Side-chain substitutions in a minibinder against UreE

The site on the urease accessory protein UreE, from Alphaproteobacteria, posed a problem of mixed chemistry. A run of arginine and lysine side chains lay beside aromatic and aliphatic groups, along a strand with backbone available for hydrogen bonding. A binder had to accommodate positive charge while covering nonpolar surface. All structures and outcomes here were computed, and none was measured in an assay.

Target sequence, possibly one domain of the protein: MTELPQARRLLKQGEWTGPAAGCVRLGYDERFLRRKRLETEAGDGFLVDLAETTSLDEGCAFELADGRLVEVRAAEEEVVAVTGPILRAAWHIGNRHTPCQIEADRLVIRRDHVLEEMLRGLGLTLEPRTEPFRPEGGAYGHGRTLGHDHGPAQGHGHDHPHVHVHISHKPDEDETPDADPA

Starting binder, 68 residues: SLEEIRRRLMFEDLSLDEIERMAGGIPDPEVRRAFEALLRAERAGAPPQERAERYDALQDAVERLLEQ

The two are predicted to dock like this:
Amino acid sequence: MTELPQARRLLKQGEWTGPAAGCVRLGYDERFLRRKRLETEAGDGFLVDLAETTSLDEGCAFELADGRLVEVRAAEEEVVAVTGPILRAAWHIGNRHTPCQIEADRLVIRRDHVLEEMLRGLGLTLEPRTEPFRPEGGAYGHGRTLGHDHGPAQGHGHDHPHVHVHISHKPDEDETPDADPA
Amino acid sequence: SLEEIRRRLMFEDLSLDEIERMAGGIPDPEVRRAFEALLRAERAGAPPQERAERYDALQDAVERLLEQ
Repeated sequence: MTELPQARRLLKQGEWTGPAAGCVRLGYDERFLRRKRLETEAGDGFLVDLAETTSLDEGCAFELADGRLVEVRAAEEEVVAVTGPILRAAWHIGNRHTPCQIEADRLVIRRDHVLEEMLRGLGLTLEPRTEPFRPEGGAYGHGRTLGHDHGPAQGHGHDHPHVHVHISHKPDEDETPDADPA
Repeated sequence: SLEEIRRRLMFEDLSLDEIERMAGGIPDPEVRRAFEALLRAERAGAPPQERAERYDALQDAVERLLEQ
């Protein structure tokens, strides 16, 4: 317990090869840290001790002091799949600086009563689901850009035919803070 | 002790209540400010990156106190 292997380095997707010795599954809230004990799926503890608070994107790997790699994977968590006129929805979600996974035919957000009510008011269909959450890098981003070429949207990223950009009457302003928290 | 608080912040999965109890016994103003900033961010539902940065700032404040 007191002599857990340390991870002082994070290798990004594309910076490492070979099989990982283990993996850690982290929900979105857990994928930002600097110093903490984590536990692999096999139950093996290790100590994260990075130079600064770092985003732990899926597909990156901790390099342990003994040379082993521990891959980061996105844990399943409670999310909401959003379908319908998603182009307008994505704009509103982005204005609130809310993490959002963007796919050709749906959006995914984490459960949020306030945001869900807003989306229902805009006519979107919401379905609760339990699945990995892989939001776009974006407005929060300190250095994540589409130039990294391995965002989840890249793998599904072509214009999916069912997206209809027919959003005819978006209210001009969402000046009011979300006044209907659930 | 302060050493134990430092270890628990790094090595244990602490609830916010546990963190409050641990840090609440420290009179140092900087540690208390870092603690209150973390609590405020958590209660406000701040983005996870901000919450992680506040947690790290609390760890740093504890480290600085130990170096005195």

The starting binder met the target in two places. The end of helix 1 and the following loop, residues 10 to 13, lay against the target's Arg35, Lys36, Arg37 and Leu47. Helix 4 ran from the target's Tyr28, Asp29 and Phe32 to its Arg34 and Arg35. Each step altered the incumbent, the best design so far, and was compared with it.

The first step, M10E, made the binder much less likely to bind, by the model. Met10 in helix 1 had rested against the target's Arg35 and formed a backbone hydrogen bond with its Arg37. Glutamate kept that bond but lost the packing, and the pose shifted. A new salt bridge from the binder's Glu63 to Arg35 evidently did not compensate. Despite the basic surroundings, position 10 seemed to need nonpolar contact.

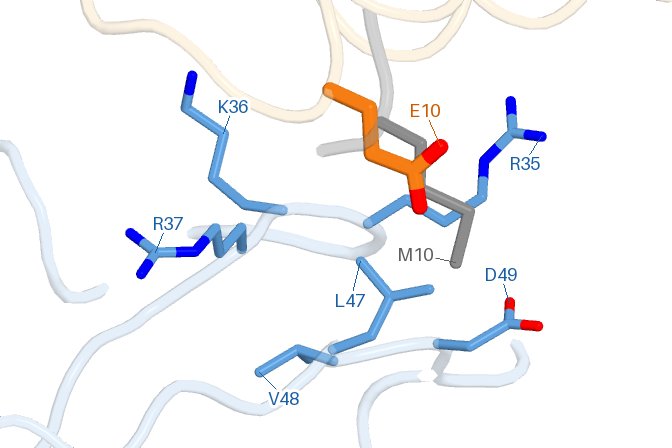
M10E near the target's Arg35, Lys36 and Arg37, with the old side chain gray, the new one orange and target residues blue. Here and below, any dashes link polar atoms that lie close in one sampled model; the text counts only contacts that most of the models share.

A52L and Q59I, made together in helix 4, sharply lowered the predicted chance of binding. Ala52 had sat against the target's Phe32, and Gln59 against its Arg35. The variant could not be placed reliably on the target. Leucine may have crowded Phe32, or isoleucine may have suited the arginine poorly, but the effects could not be separated.

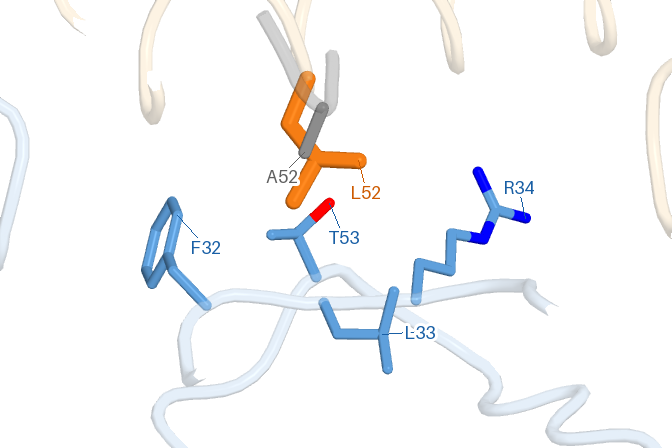
A52L beside the target's Phe32, Leu33 and Arg34.

With F11W, the model judged binding less likely. Phe11 in helix 1 had touched the target's Leu47, and the larger indole reached its Leu4 and Arg37 as well. The pose moved, and the binder's Asp56 gained a hydrogen bond to the target's Thr53. These added contacts did not explain the decline.

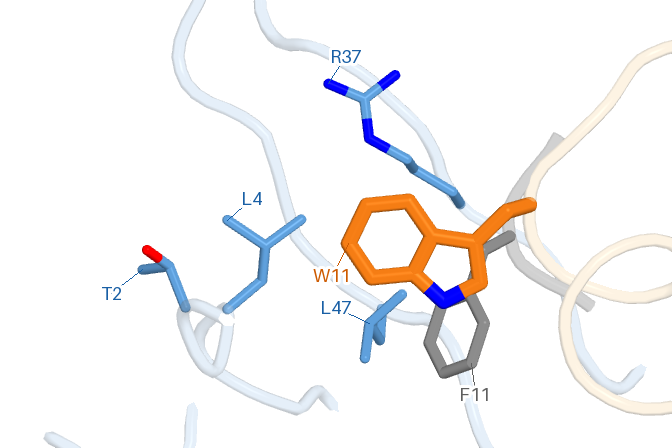
F11W with the target's Leu4, Arg37 and Leu47.

M10Y also left the design less likely to bind in the model. Tyrosine retained methionine's packing on the target's Arg35 and the backbone bond to its Arg37, while the binder's Gln59 gained a hydrogen bond to the Arg35 backbone. The pose shifted, so a rigid ring perhaps fitted this spot less comfortably than an aliphatic chain.

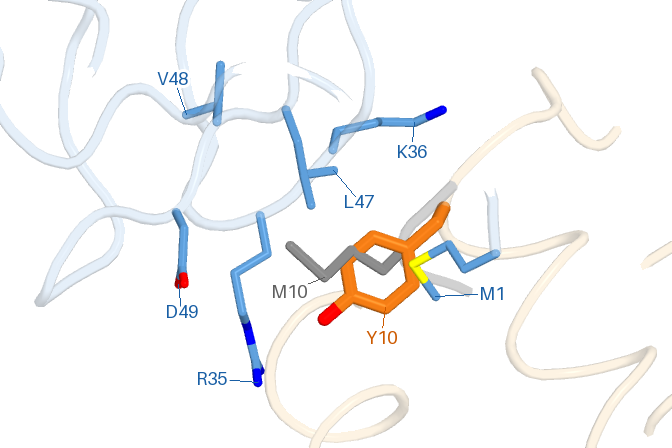
M10Y among the target's Arg35, Lys36 and Leu47.

E53Y left the predicted likelihood of binding about the same. The binder's Glu53, in helix 4, had leaned on the target's Thr53, which tyrosine only grazed in a shifted pose. That contact appeared to contribute little, and the incumbent stayed.

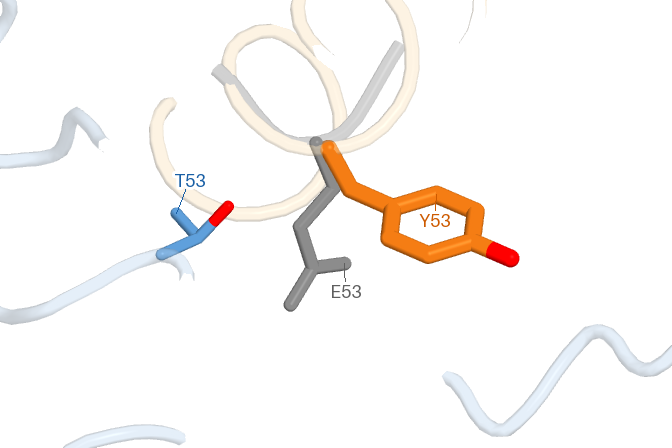
E53Y next to the target's Thr53.

The pair L9I and R51N was far less likely to bind, according to the model. The binder's Leu9 had only brushed the target's Lys36, whereas Arg51 in helix 4 had formed a salt bridge with the target's Asp29, despite the like charge of its nearby Arg110. No dependable pose emerged. Losing the bridge to a short, neutral asparagine was a plausible cause, though neither substitution was tested alone.

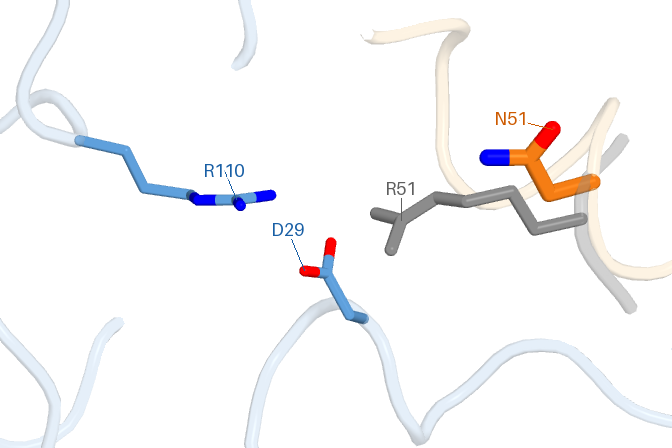
R51N with the target's Asp29 and Arg110.

For D56N, the computed prospect of binding fell steeply. Asp56 in helix 4 had lain against the target's Arg34, made salt bridges to Arg34 and Arg35, and hydrogen bonded to the Arg35 backbone. With asparagine, the model found no convincing arrangement. The amide removes the charge and replaces a hydrogen-bond acceptor with a donor, and either might have mattered in this design.

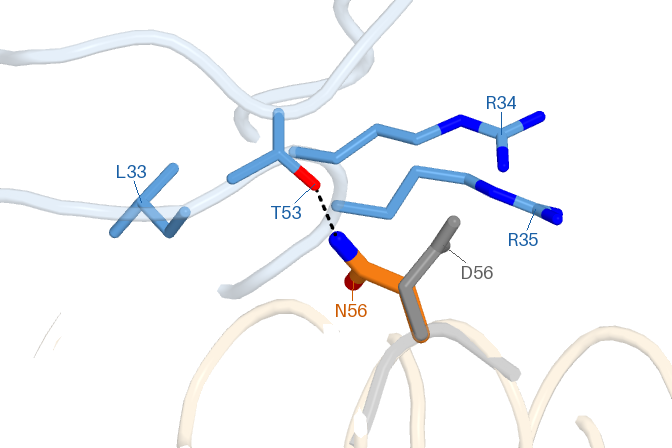
D56N facing the target's Arg34 and Arg35.

Combining F11L with A52L made predicted binding much less likely. The original residues had contacted the target's Leu47 and Phe32, respectively, and the variant's position on the target was uncertain. Both variants containing Leu52 had now fared badly, which suggested crowding at Phe32 without isolating it.

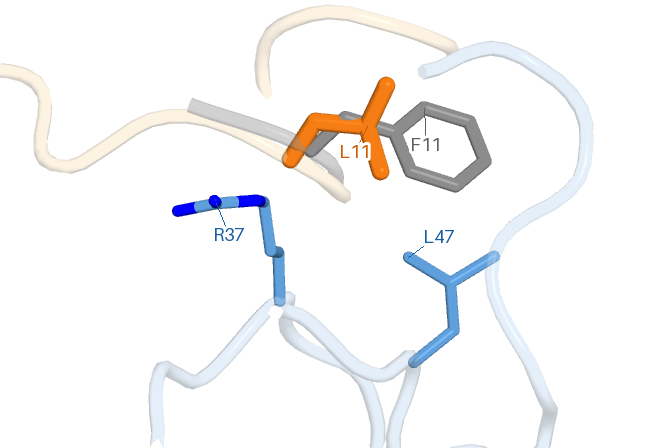
F11L near the target's Arg37 and Leu47, with the variant laid onto the earlier design's pose.

Y55H was much less likely to bind, by the model. Tyr55 in helix 4 had lain against the target's Lys36, whose methylene chain offers a surface for an aromatic ring. The smaller, more polar histidine held no consistent contact, and the pose shifted. Losing that support probably hurt this design.

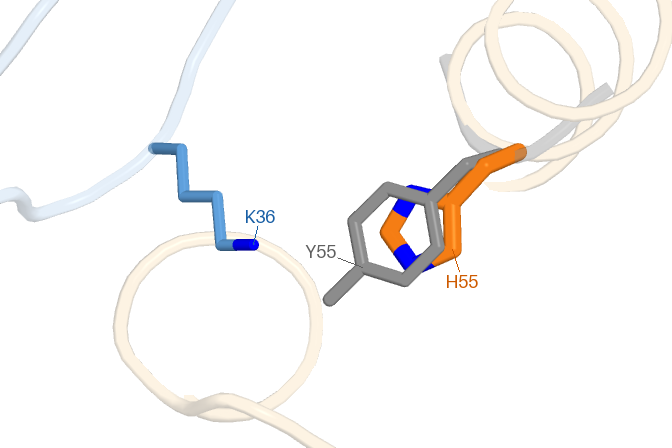
Y55H beside the target's Lys36.

E53K with Y55Q brought a large drop in the modelled likelihood of binding. The binder's Glu53 had touched the target's Thr53, and its Tyr55 the target's Lys36, but the variant yielded no trustworthy pose. It lacked the ring and carried more positive charge toward a basic site, and either change could have contributed.

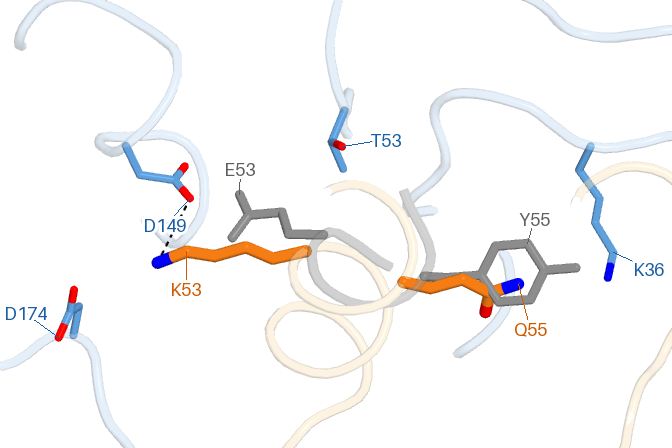
E53K and Y55Q with the target's Lys36 and Thr53.

After M10Q and Q49S, the model considered binding far less likely. Gln10 kept the backbone bond to the target's Arg37, but its packing moved from Arg35 to Lys36 as the pose shifted. Ser49 in helix 4 still touched the target's Phe32, as glutamine had. A polar residue at position 10 recalled M10E, although the shorter side chain at 49 may have shared responsibility.

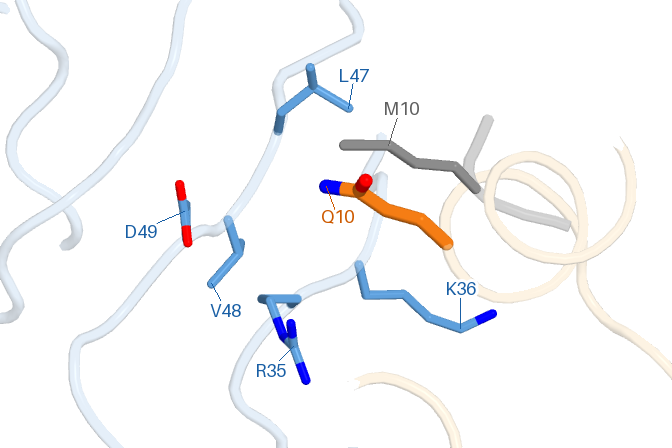
M10Q near the target's Arg35, Lys36 and Leu47.

Q49M made the design more likely to bind, by the model. Where glutamine had reached only the target's Phe32, methionine also met its Thr53 and Thr54, with a shift in pose. A flexible, nonpolar chain plausibly covered the space between the ring and this loop better than an amide. The variant became the incumbent, and Met49 was carried forward.

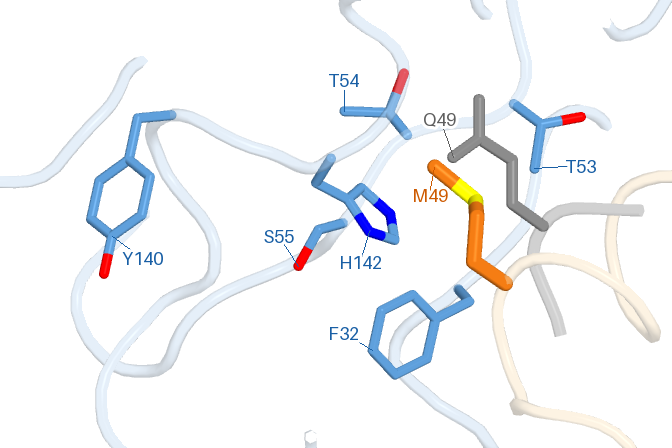
Q49M with the target's Phe32, Thr53, Thr54 and Ser55.

Against this incumbent, A52S was predicted to be much less likely to bind. Serine still touched the target's Phe32 and added a hydrogen bond to its backbone, but the binder adopted a different pose. Alanine's methyl group probably suited this spot because it was both small and nonpolar.

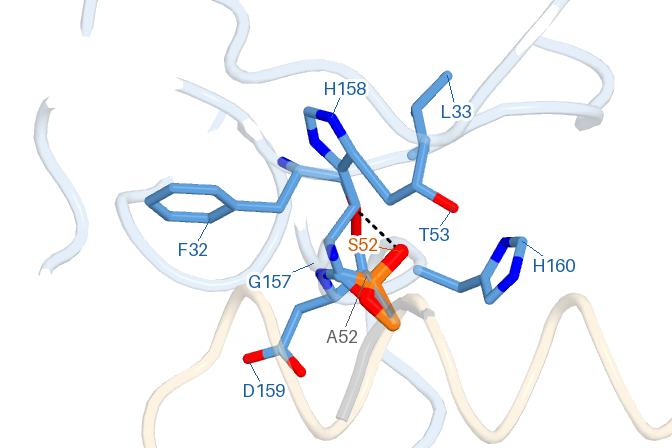
A52S near the target's Phe32, Leu33 and Thr53, with the old binder laid onto the new pose.

Y55R greatly reduced the modelled chance of binding. Unlike tyrosine, arginine did not settle against the target's Lys36 or any other target residue. In the shifted pose, the binder's Met10 and Glu12 also lost their contacts with Lys36, and Asp56 lost its salt bridge to the target's Arg34. New links from Asp56 to the target's Thr53 and from the binder's Glu63 to Arg35 apparently did not offset this wider disruption.

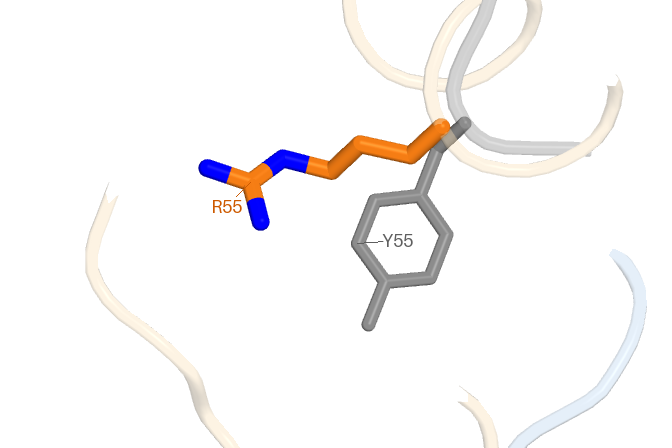
Y55R, with the old binder laid onto the new pose and no target residue close enough to be drawn.

Together, F11E and D56S raised the predicted likelihood of binding. Phe11 had by now been touching the target's Arg37 and Leu47, and glutamate kept only Arg37, where its charge may have been welcome. Ser56 gave up aspartate's salt bridges but hydrogen bonded to the target's Arg34, still packed against it, and preserved the bond to the Arg35 backbone. The pose shifted, and neither substitution could be credited alone. Negative charge at 56 was dispensable here, so charge loss might not fully explain D56N. Both substitutions passed into the new incumbent.

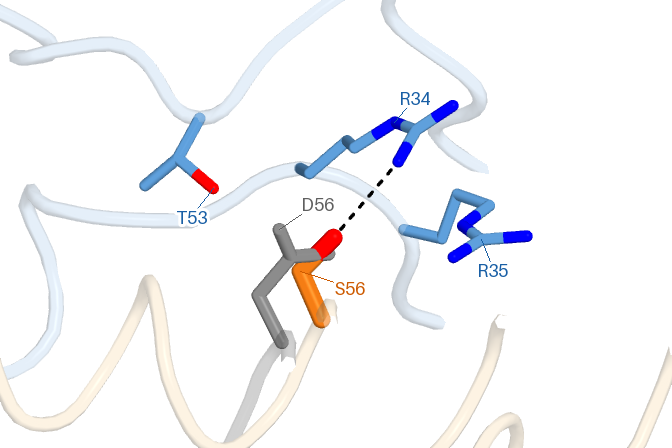
D56S with the target's Arg34, Arg35 and Thr53.

Y55R, repeated on this background, left the design about as likely to bind in the model. Arginine again gave up tyrosine's contact with the target's Lys36 and found no lasting replacement. The pose shifted, but this time no other contacts were lost. The value of Tyr55 therefore seemed to depend on the rest of the interface. The incumbent was retained.

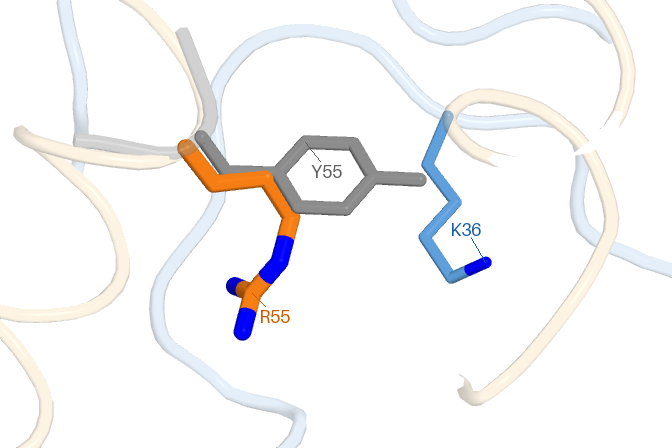
Y55R beside the target's Lys36.

M10L made no appreciable difference to the predicted chance of binding. Despite a shift in pose, leucine reproduced methionine's packing against the target's Arg35, Lys36 and Leu47, along with the backbone bond to Arg37. This supported a preference for an aliphatic side chain, and Met10 stayed.

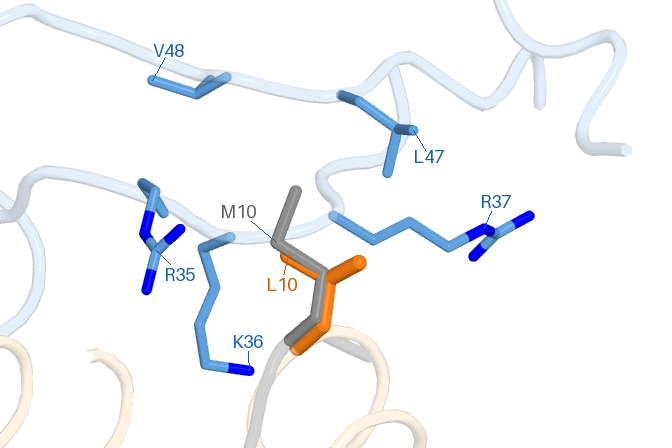
M10L among the target's Arg35, Lys36, Arg37 and Leu47.

The best design overall carried F11E, Q49M and D56S. By the model it was far more likely to bind than the starting design, and its interface was predicted with confidence.

Final binder: SLEEIRRRLMEEDLSLDEIERMAGGIPDPEVRRAFEALLRAERAGAPPMERAERYSALQDAVERLLEQ

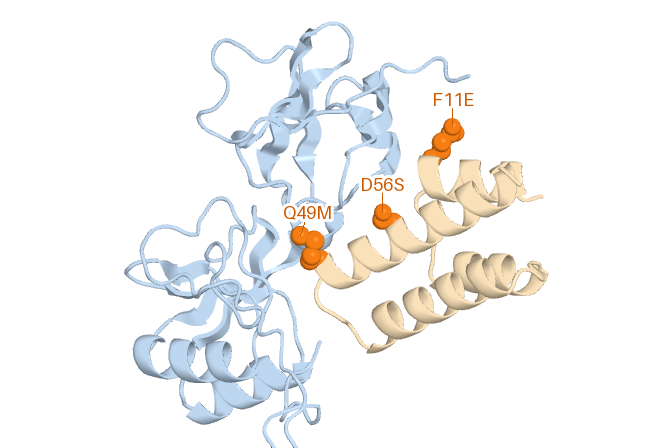
The final complex, with the target pale blue, the binder pale orange and side chains that differ from the start shown as orange spheres.

The predictions favored nonpolar contact in two regions. Binder position 10 did best with methionine or leucine against the target's Arg35, Lys36 and Leu47, its backbone paired with Arg37. Around the target's Phe32, the preferred arrangement kept Pro48 and a small Ala52, with Met49 extending to the target's Thr53, Thr54 and Ser55.

Polar contacts completed the predicted interface. The binder's Glu12 and Asp13 engaged the target's Lys36, Arg51 paired with the target's Asp29, and Ser56, Gln59 and Asp60 met the target's Arg34 and Arg35. Ser56 was favored together with Glu11, beside the target's Arg37. Tyrosine was the safest choice at binder position 55, while position 53 tolerated tyrosine without benefit. The predictions argued against glutamate or tyrosine at 10, tryptophan at 11, serine and probably leucine at 52, histidine at 55 and asparagine at 56. Extra contacts or hydrogen bonds did not by themselves make binding more likely in the model.